# Reading the interface between a minibinder and a hemerythrin-like protein

The target is a hemerythrin-like domain-containing protein from a Campylobacteraceae bacterium.

Target sequence: MREEQLPLVAVAEINNAHLEEMLMINRLEEAAERNDAETVSQMLGKLLEHTRSHFQEEEKRMEGSGYPAIREHKSEHERHLRELGFLQKHFDTHKDTKAVDVYIKGNLVAWFIHHTETMDKEAAEYMSQS

Starting minibinder: NELEKRLLKVLQKLLNKVRDEVAKLADDDIEEFFFDVRIDLLKYYHDVVKNADDDDDVEEIIKKFKKIAKKRLKEFKKVFKKKKKKKKKKKKQ

The predicted pose of the binder on its target:
């Protein structure tokens, strides 16, 4: 995923966290493509930790601004973190780098762009006005 | 390309059907099972797209998608029956 494909929102800190996340996804994808199970394990852990931290910061900002749709947004964050957890468990069990690769290509990138363009964009616009 | 777009639509439709079937059978959270099915289908999708040739075997590809999903659904039904210890459902898939 190239930087030009990354949707931007009205809160700079969110855009910075998303850029970092994009770079992590790209490194994870590259490691999975070359069947580097050790790097996949490490990078998957880092991605999950970064995603959790980023969601916590986003949610704190939404809470502080009184963003009305915060419950729906948090629910989607929780669903995504559970899904990344399923991927990590699947990899820990099977060491299946192909599974990680196809998940990134077929699910993760699309979710990341869509979530940014819909829920993050709406929240960021609300927060930037308050 | 158009083949990728068509196969992606078929994949999404099949995943929705699997989710509906599992919802009929389980009261519990099925997210992990559905995740595993999605992985199996995505693997086949990416293999097909990588090796795609413009031949007319799209129906055999779709049949293979359905077979993969059916196999996973059958496995889930066995595990769920054992767990619930209730009257068996004898539905054919």
């Amino acid at each position: 995923m190239r930087e030009e494909q990354l949707p931007l929102v009205a809160v700079a800190e969110i855009n910075n966290a998303h850029l970092e996340e994009m770079l992590m996804i790209n490194r994870l994808e590259e490691a999975a493509e070359r069947n580097d199970a050790e790097t996949v394990s490490q990078m998957l852990g880092k991605l999950l930790e970064h995603t959790r931290s980023h969601f916590q910061e986003e949610e704190k900002r939404m809470e502080g601004s009184g963003y009305p749709a915060i419950r729906e947004h948090k629910s989607e964050h929780e669903r995504h973190l559970r899904e990344l957890g399923f991927l990590q468990k699947h990899f820990d069990t099977h060491k299946d780098t192909k599974a990680v690769d196809v998940y990134i290509k077929g699910n993760l990138v699309a979710w990341f762009i869509h979530h940014t363009e819909t829920m993050d964009k709406e929240a960021a616009e609300y927060m930037s006005q308050s | 390309n158009e083949l990728e777009k068509r196969l992606l639509k078929v994949l999404q439709k099949l995943l929705n059907k699997v989710r509906d079937e599992v919802a009929k059978l389980a009261d519990d959270d099925i997210e992990e099972f559905f995740f595993d099915v999605r992985i199996d289908l995505l693997k086949y999708y990416h293999d097909v797209v990588k090796n795609a040739d413009d031949d007319d075997d799209v129906e055999e590809i779709i049949k293979k998608f359905k077979k993969i999903a059916k196999k996973r659904l059958k496995e889930f039904k066995k595990v769920f029956k054992k767990k619930k210890k209730k009257k068996k459902k004898k539905k054919k898939q």

Every structure and binding effect described here is a computational prediction, not a measurement.

## Along the binder's second helix

As a result of E32Q/F35Y, much of the predicted affinity is lost. In the starting binder, E32 forms a salt bridge with target K89, and F35 nestles among target E83, F86, L87 and Y103. Removing the charge or adding a hydroxyl to that largely hydrophobic site could be responsible, but the model cannot place this design reliably. The start remains the parent sequence, which is replaced only when a design improves on it.

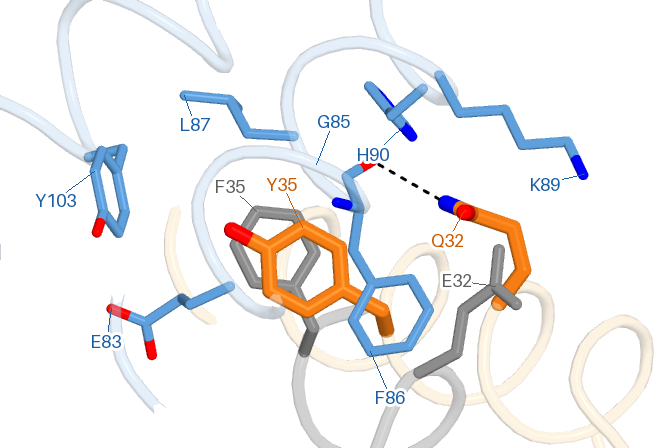
E32Q/F35Y near target F86, K89 and Y103, with old side chains gray, new ones orange and target residues blue. Dashes in these pictures mark polar contacts in a single prediction; a bond that most other predictions lack is treated as absent in the text.

According to the structural model, E31I/L42V/D47M sharply decreases binding. In the parent sequence, E31 pairs with target R82, L42 rests on target V102 and G106, and D47 grazes target K98. Isoleucine cannot keep the salt bridge, though without a dependable complex or single mutations the cause stays open.

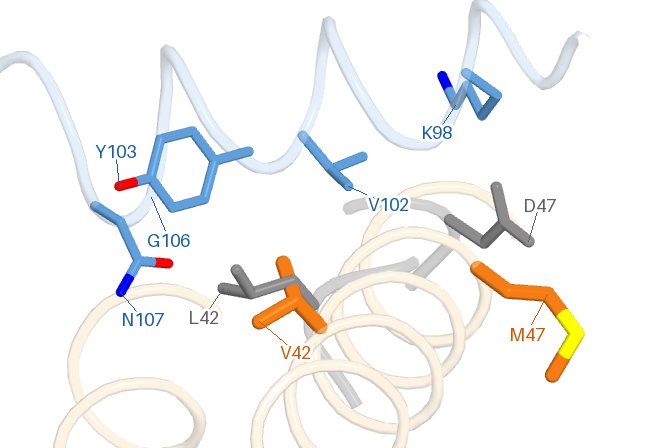
L42V and D47M beside target K98, V102 and G106.

The F35A/R38A design is predicted to bind far more weakly than the parent sequence. Alanines remove both the aromatic ring and the arginine that links to target E83 and N107. No convincing bound arrangement emerges, plausibly because too much contact surface is gone.

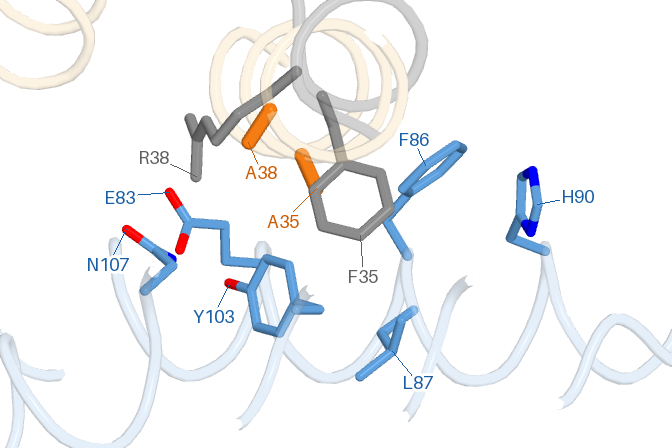
F35A/R38A facing target E83, F86, Y103 and N107.

Following D47N, the binder is expected to bind about as strongly as before. Aspartate only brushes target K98 and asparagine finds no lasting partner, so this charge seems to matter little. The mutation is not kept.

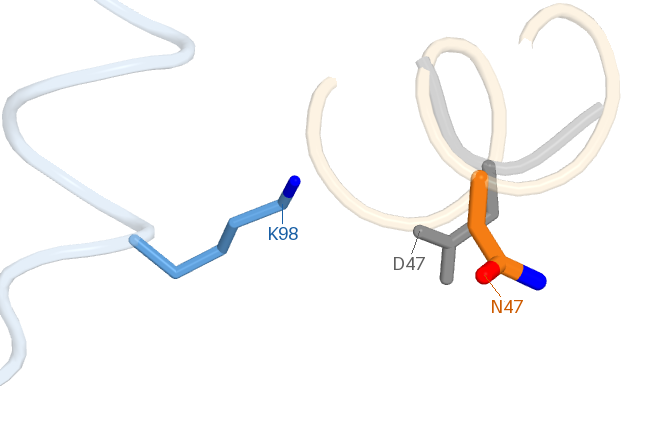
D47N next to target K98.

## The first helix and the target's D96 loop

For R19H/D20R/K43Y, the predicted outcome is a gain of affinity. On the binder's second helix, Y43 trades lysine's salt bridge with target D96 for a hydrogen bond, adds another to the backbone of target A99, and still lies against target K98.

The first helix also joins in: H19 meets target R79, L8 meets target G106, and Q12 hydrogen-bonds to the target's G106 backbone and N107. Binder R20 makes no stable contact. The broader interface may explain the gain, although no single mutation can take the credit. All three enter the parent sequence.

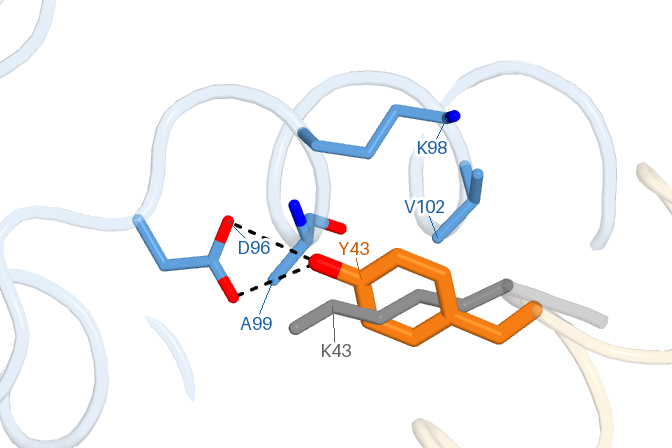
K43Y among target D96, K98, A99 and V102.

## The hydrophobic surface around target F86 and V102

As a result of E32V/L42V, computed affinity falls steeply, and the binder has no well-defined position on the target. V32 cannot form the salt bridge to target K89, while V42 shortens a side chain that reaches target V102, Y103 and G106. Beta-branched valines also suit helices poorly, which may contribute.

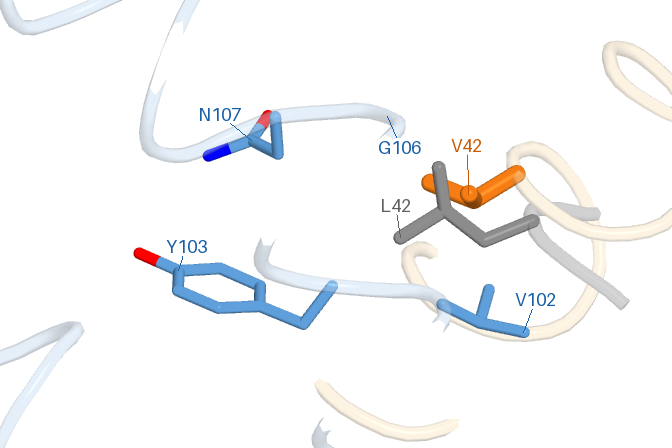
L42V opposite target V102, Y103 and G106.

According to the model, F35L greatly decreases binding. Leucine still touches target F86, L87 and Y103 but gives up target E83 and H90, and binder I39 shifts from target Y103 to H90. Hydrophobicity alone is apparently insufficient: the site seems to need a broad, flat ring.

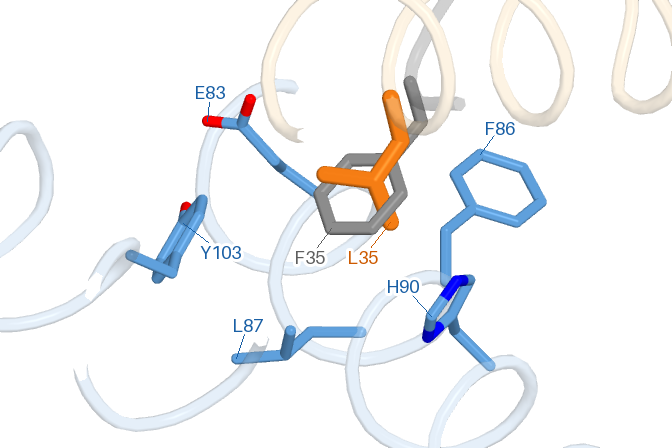
F35L surrounded by target E83, F86, L87, H90 and Y103.

The L42A design has predicted binding on par with the parent sequence. Alanine keeps target V102 but lets go of target Y103 and G106. Meanwhile, binder L11 reaches target G106 and binder Q12 reaches target A110, so the first helix may compensate. The parent sequence is unchanged.

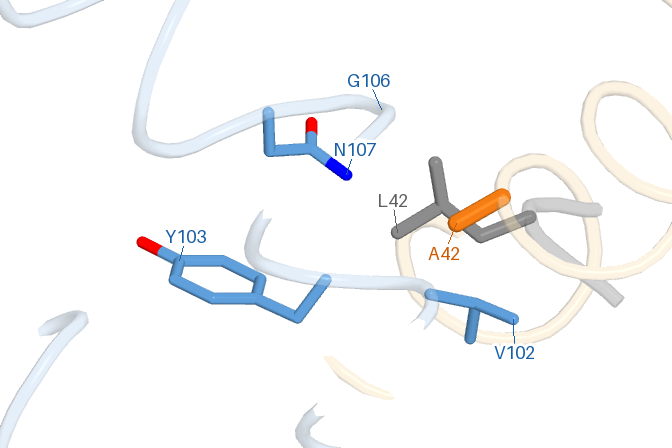
L42A beside target V102, Y103 and G106.

Following D28Y/L42Y, the binder is modelled to bind more weakly. On the second helix, Y28 exchanges a salt bridge with target R82 for packing against target F86. Binder Y42 hydrogen-bonds to the target's G106 backbone and N107, but binder Q12 loses its own bond to that asparagine and binder R38 loses packing. New contacts can apparently cost more than they bring.

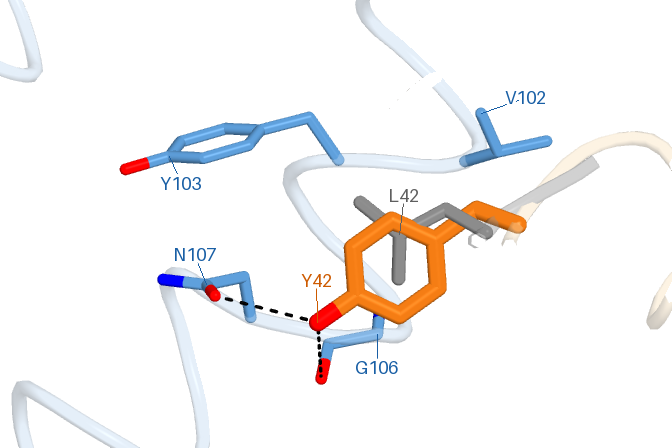
L42Y beside target V102, G106 and N107.

## Around target E83, N107 and D96

For R38N, the prediction is a loss of affinity. The binder's arginine forms a salt bridge with target E83, lies against target Y103 and hydrogen-bonds to target N107. Asparagine scarcely reaches the last of these, suggesting that length and positive charge are both useful here.

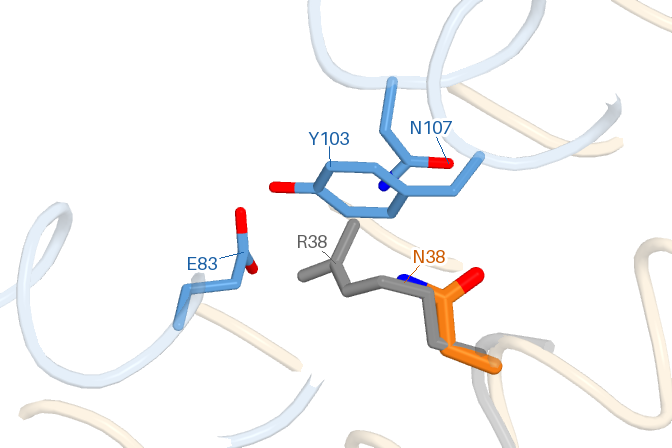
R38N facing target E83, Y103 and N107.

As a result of Y43E, predicted affinity drops. Glutamate retains the backbone bond to target A99 but puts a negative charge near target D96, where repulsion is likely. Binder L8 and Q12 also lose their contacts, and a new salt bridge from binder D47 to target K98 does not make up the difference.

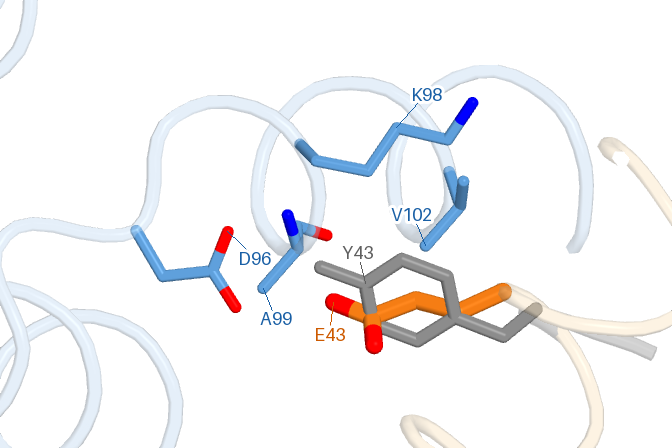
Y43E near target D96, K98 and A99.

In the structural model, L42M/Y43H strongly decreases binding. Binder H43 preserves the hydrogen bond to target D96 but loses target A99, while M42 touches only target V102. First-helix contacts through L8, Q12 and H19 are lost as well. A bond to target D96 thus seems insufficient, though the two mutations' effects cannot be separated.

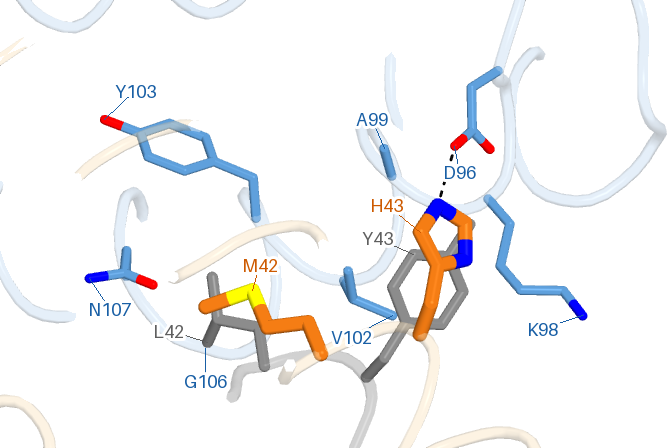
L42M/Y43H alongside target D96, K98, A99 and V102.

## The target's R79–H90 stretch and its neighbours

The F35E design is computed to bind far more weakly than the parent sequence. Of the ring's partners, glutamate keeps only target F86, and binder Q12 loses its hydrogen bonds. As with leucine, the missing ring is a likely cause, perhaps compounded by a negative charge in a hydrophobic site near target E83.

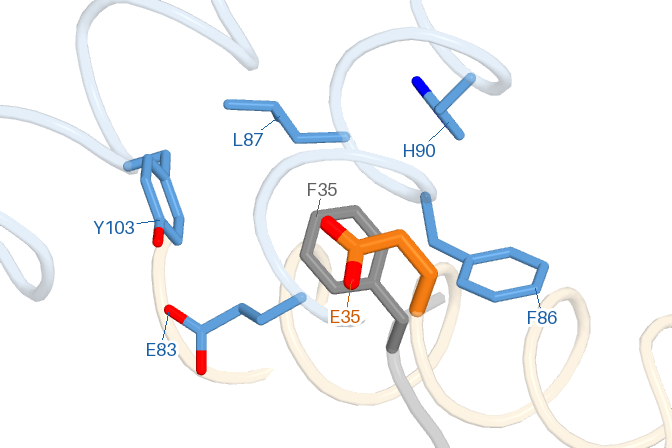
F35E among target E83, F86, L87 and Y103.

Following A23L, the binder is predicted to bind more strongly. Alanine at this first-helix position has no steady partner, whereas leucine reaches target R79, plausibly covering the arginine's hydrocarbon stem. That appears to outweigh lost contacts elsewhere, including binder Q12 with target N107 and binder F35 with target H90. A23L joins the parent sequence.

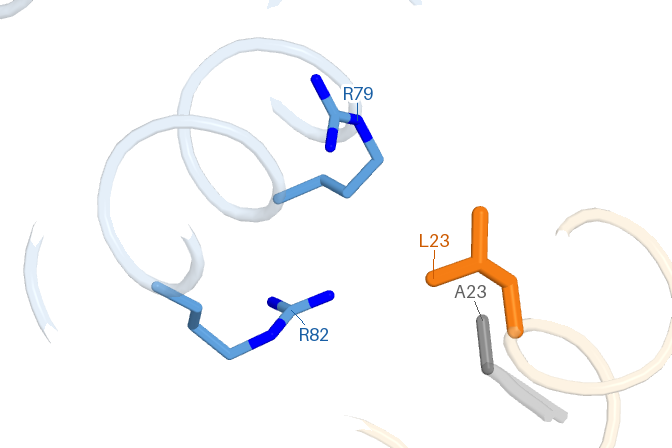
A23L near target R79 and R82.

For R38Y/Y43W, the predicted outcome is a large loss of affinity. Tyrosine cannot replace the salt bridge to target E83, and the bulkier tryptophan lacks the hydroxyl that binder Y43 can offer target D96. Either could matter, but there is no trustworthy complex to inspect.

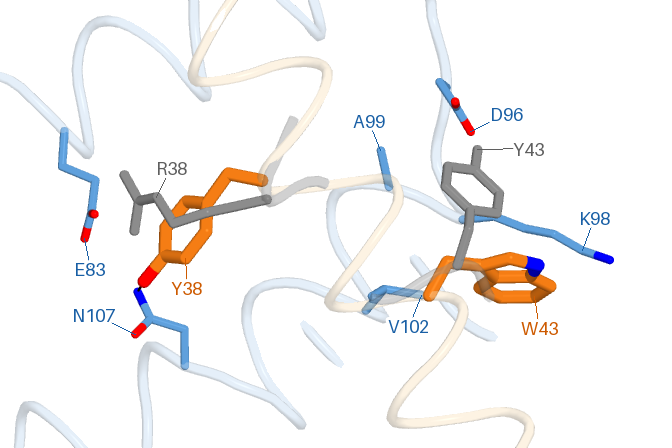
R38Y/Y43W with target E83, D96, A99 and N107.

As a result of D28E/L42A, predicted affinity rises. Binder D28 now only skims target R82 and F86, while the longer glutamate settles against target F86. Binder A42 keeps target V102 and leaves target G106 to binder L11, as binder Q12 gains target N107 and A110. L42A alone was neutral in an earlier parent sequence and D28E is untested alone, so the gain belongs to the pair. Both are kept.

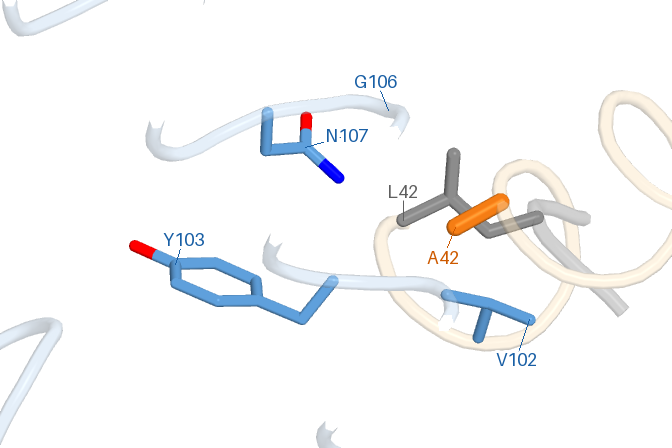
L42A facing target V102, G106 and N107.

## What this target wants from a binder

The best design carries R19H/D20R/A23L/D28E/L42A/K43Y. It has a confidently modelled interface and is predicted to bind far more strongly than the start.

Final sequence: NELEKRLLKVLQKLLNKVHREVLKLADEDIEEFFFDVRIDLAYYYHDVVKNADDDDDVEEIIKKFKKIAKKRLKEFKKVFKKKKKKKKKKKKQ

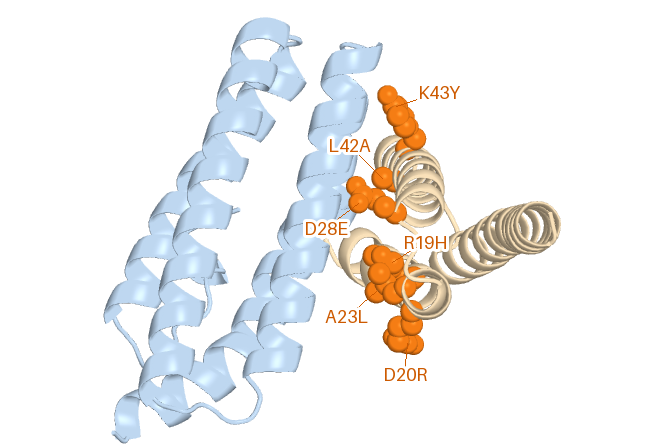
The final complex, with the target pale blue, the binder pale orange and side chains that differ from the start as orange spheres.

The predictions favor a second helix with phenylalanine at 35 against target F86, L87 and Y103, arginine at 38 reaching target E83 and N107, and tyrosine at 43 bonding to target D96 and A99. Binder E31 and E32 complement target R82 and K89, although neither is tested alone. The predictions also favor an engaged first helix, with L23 and H19 on target R79, and L8, L11 and Q12 around target G106. Alanine at binder position 42 seems to leave room for that helix and does well together with E28.

They disfavor leucine or glutamate at binder position 35, short neutral asparagine at 38, and negative charge at 43. Designs with valine, methionine or tyrosine at 42 also fare poorly, though always alongside other mutations.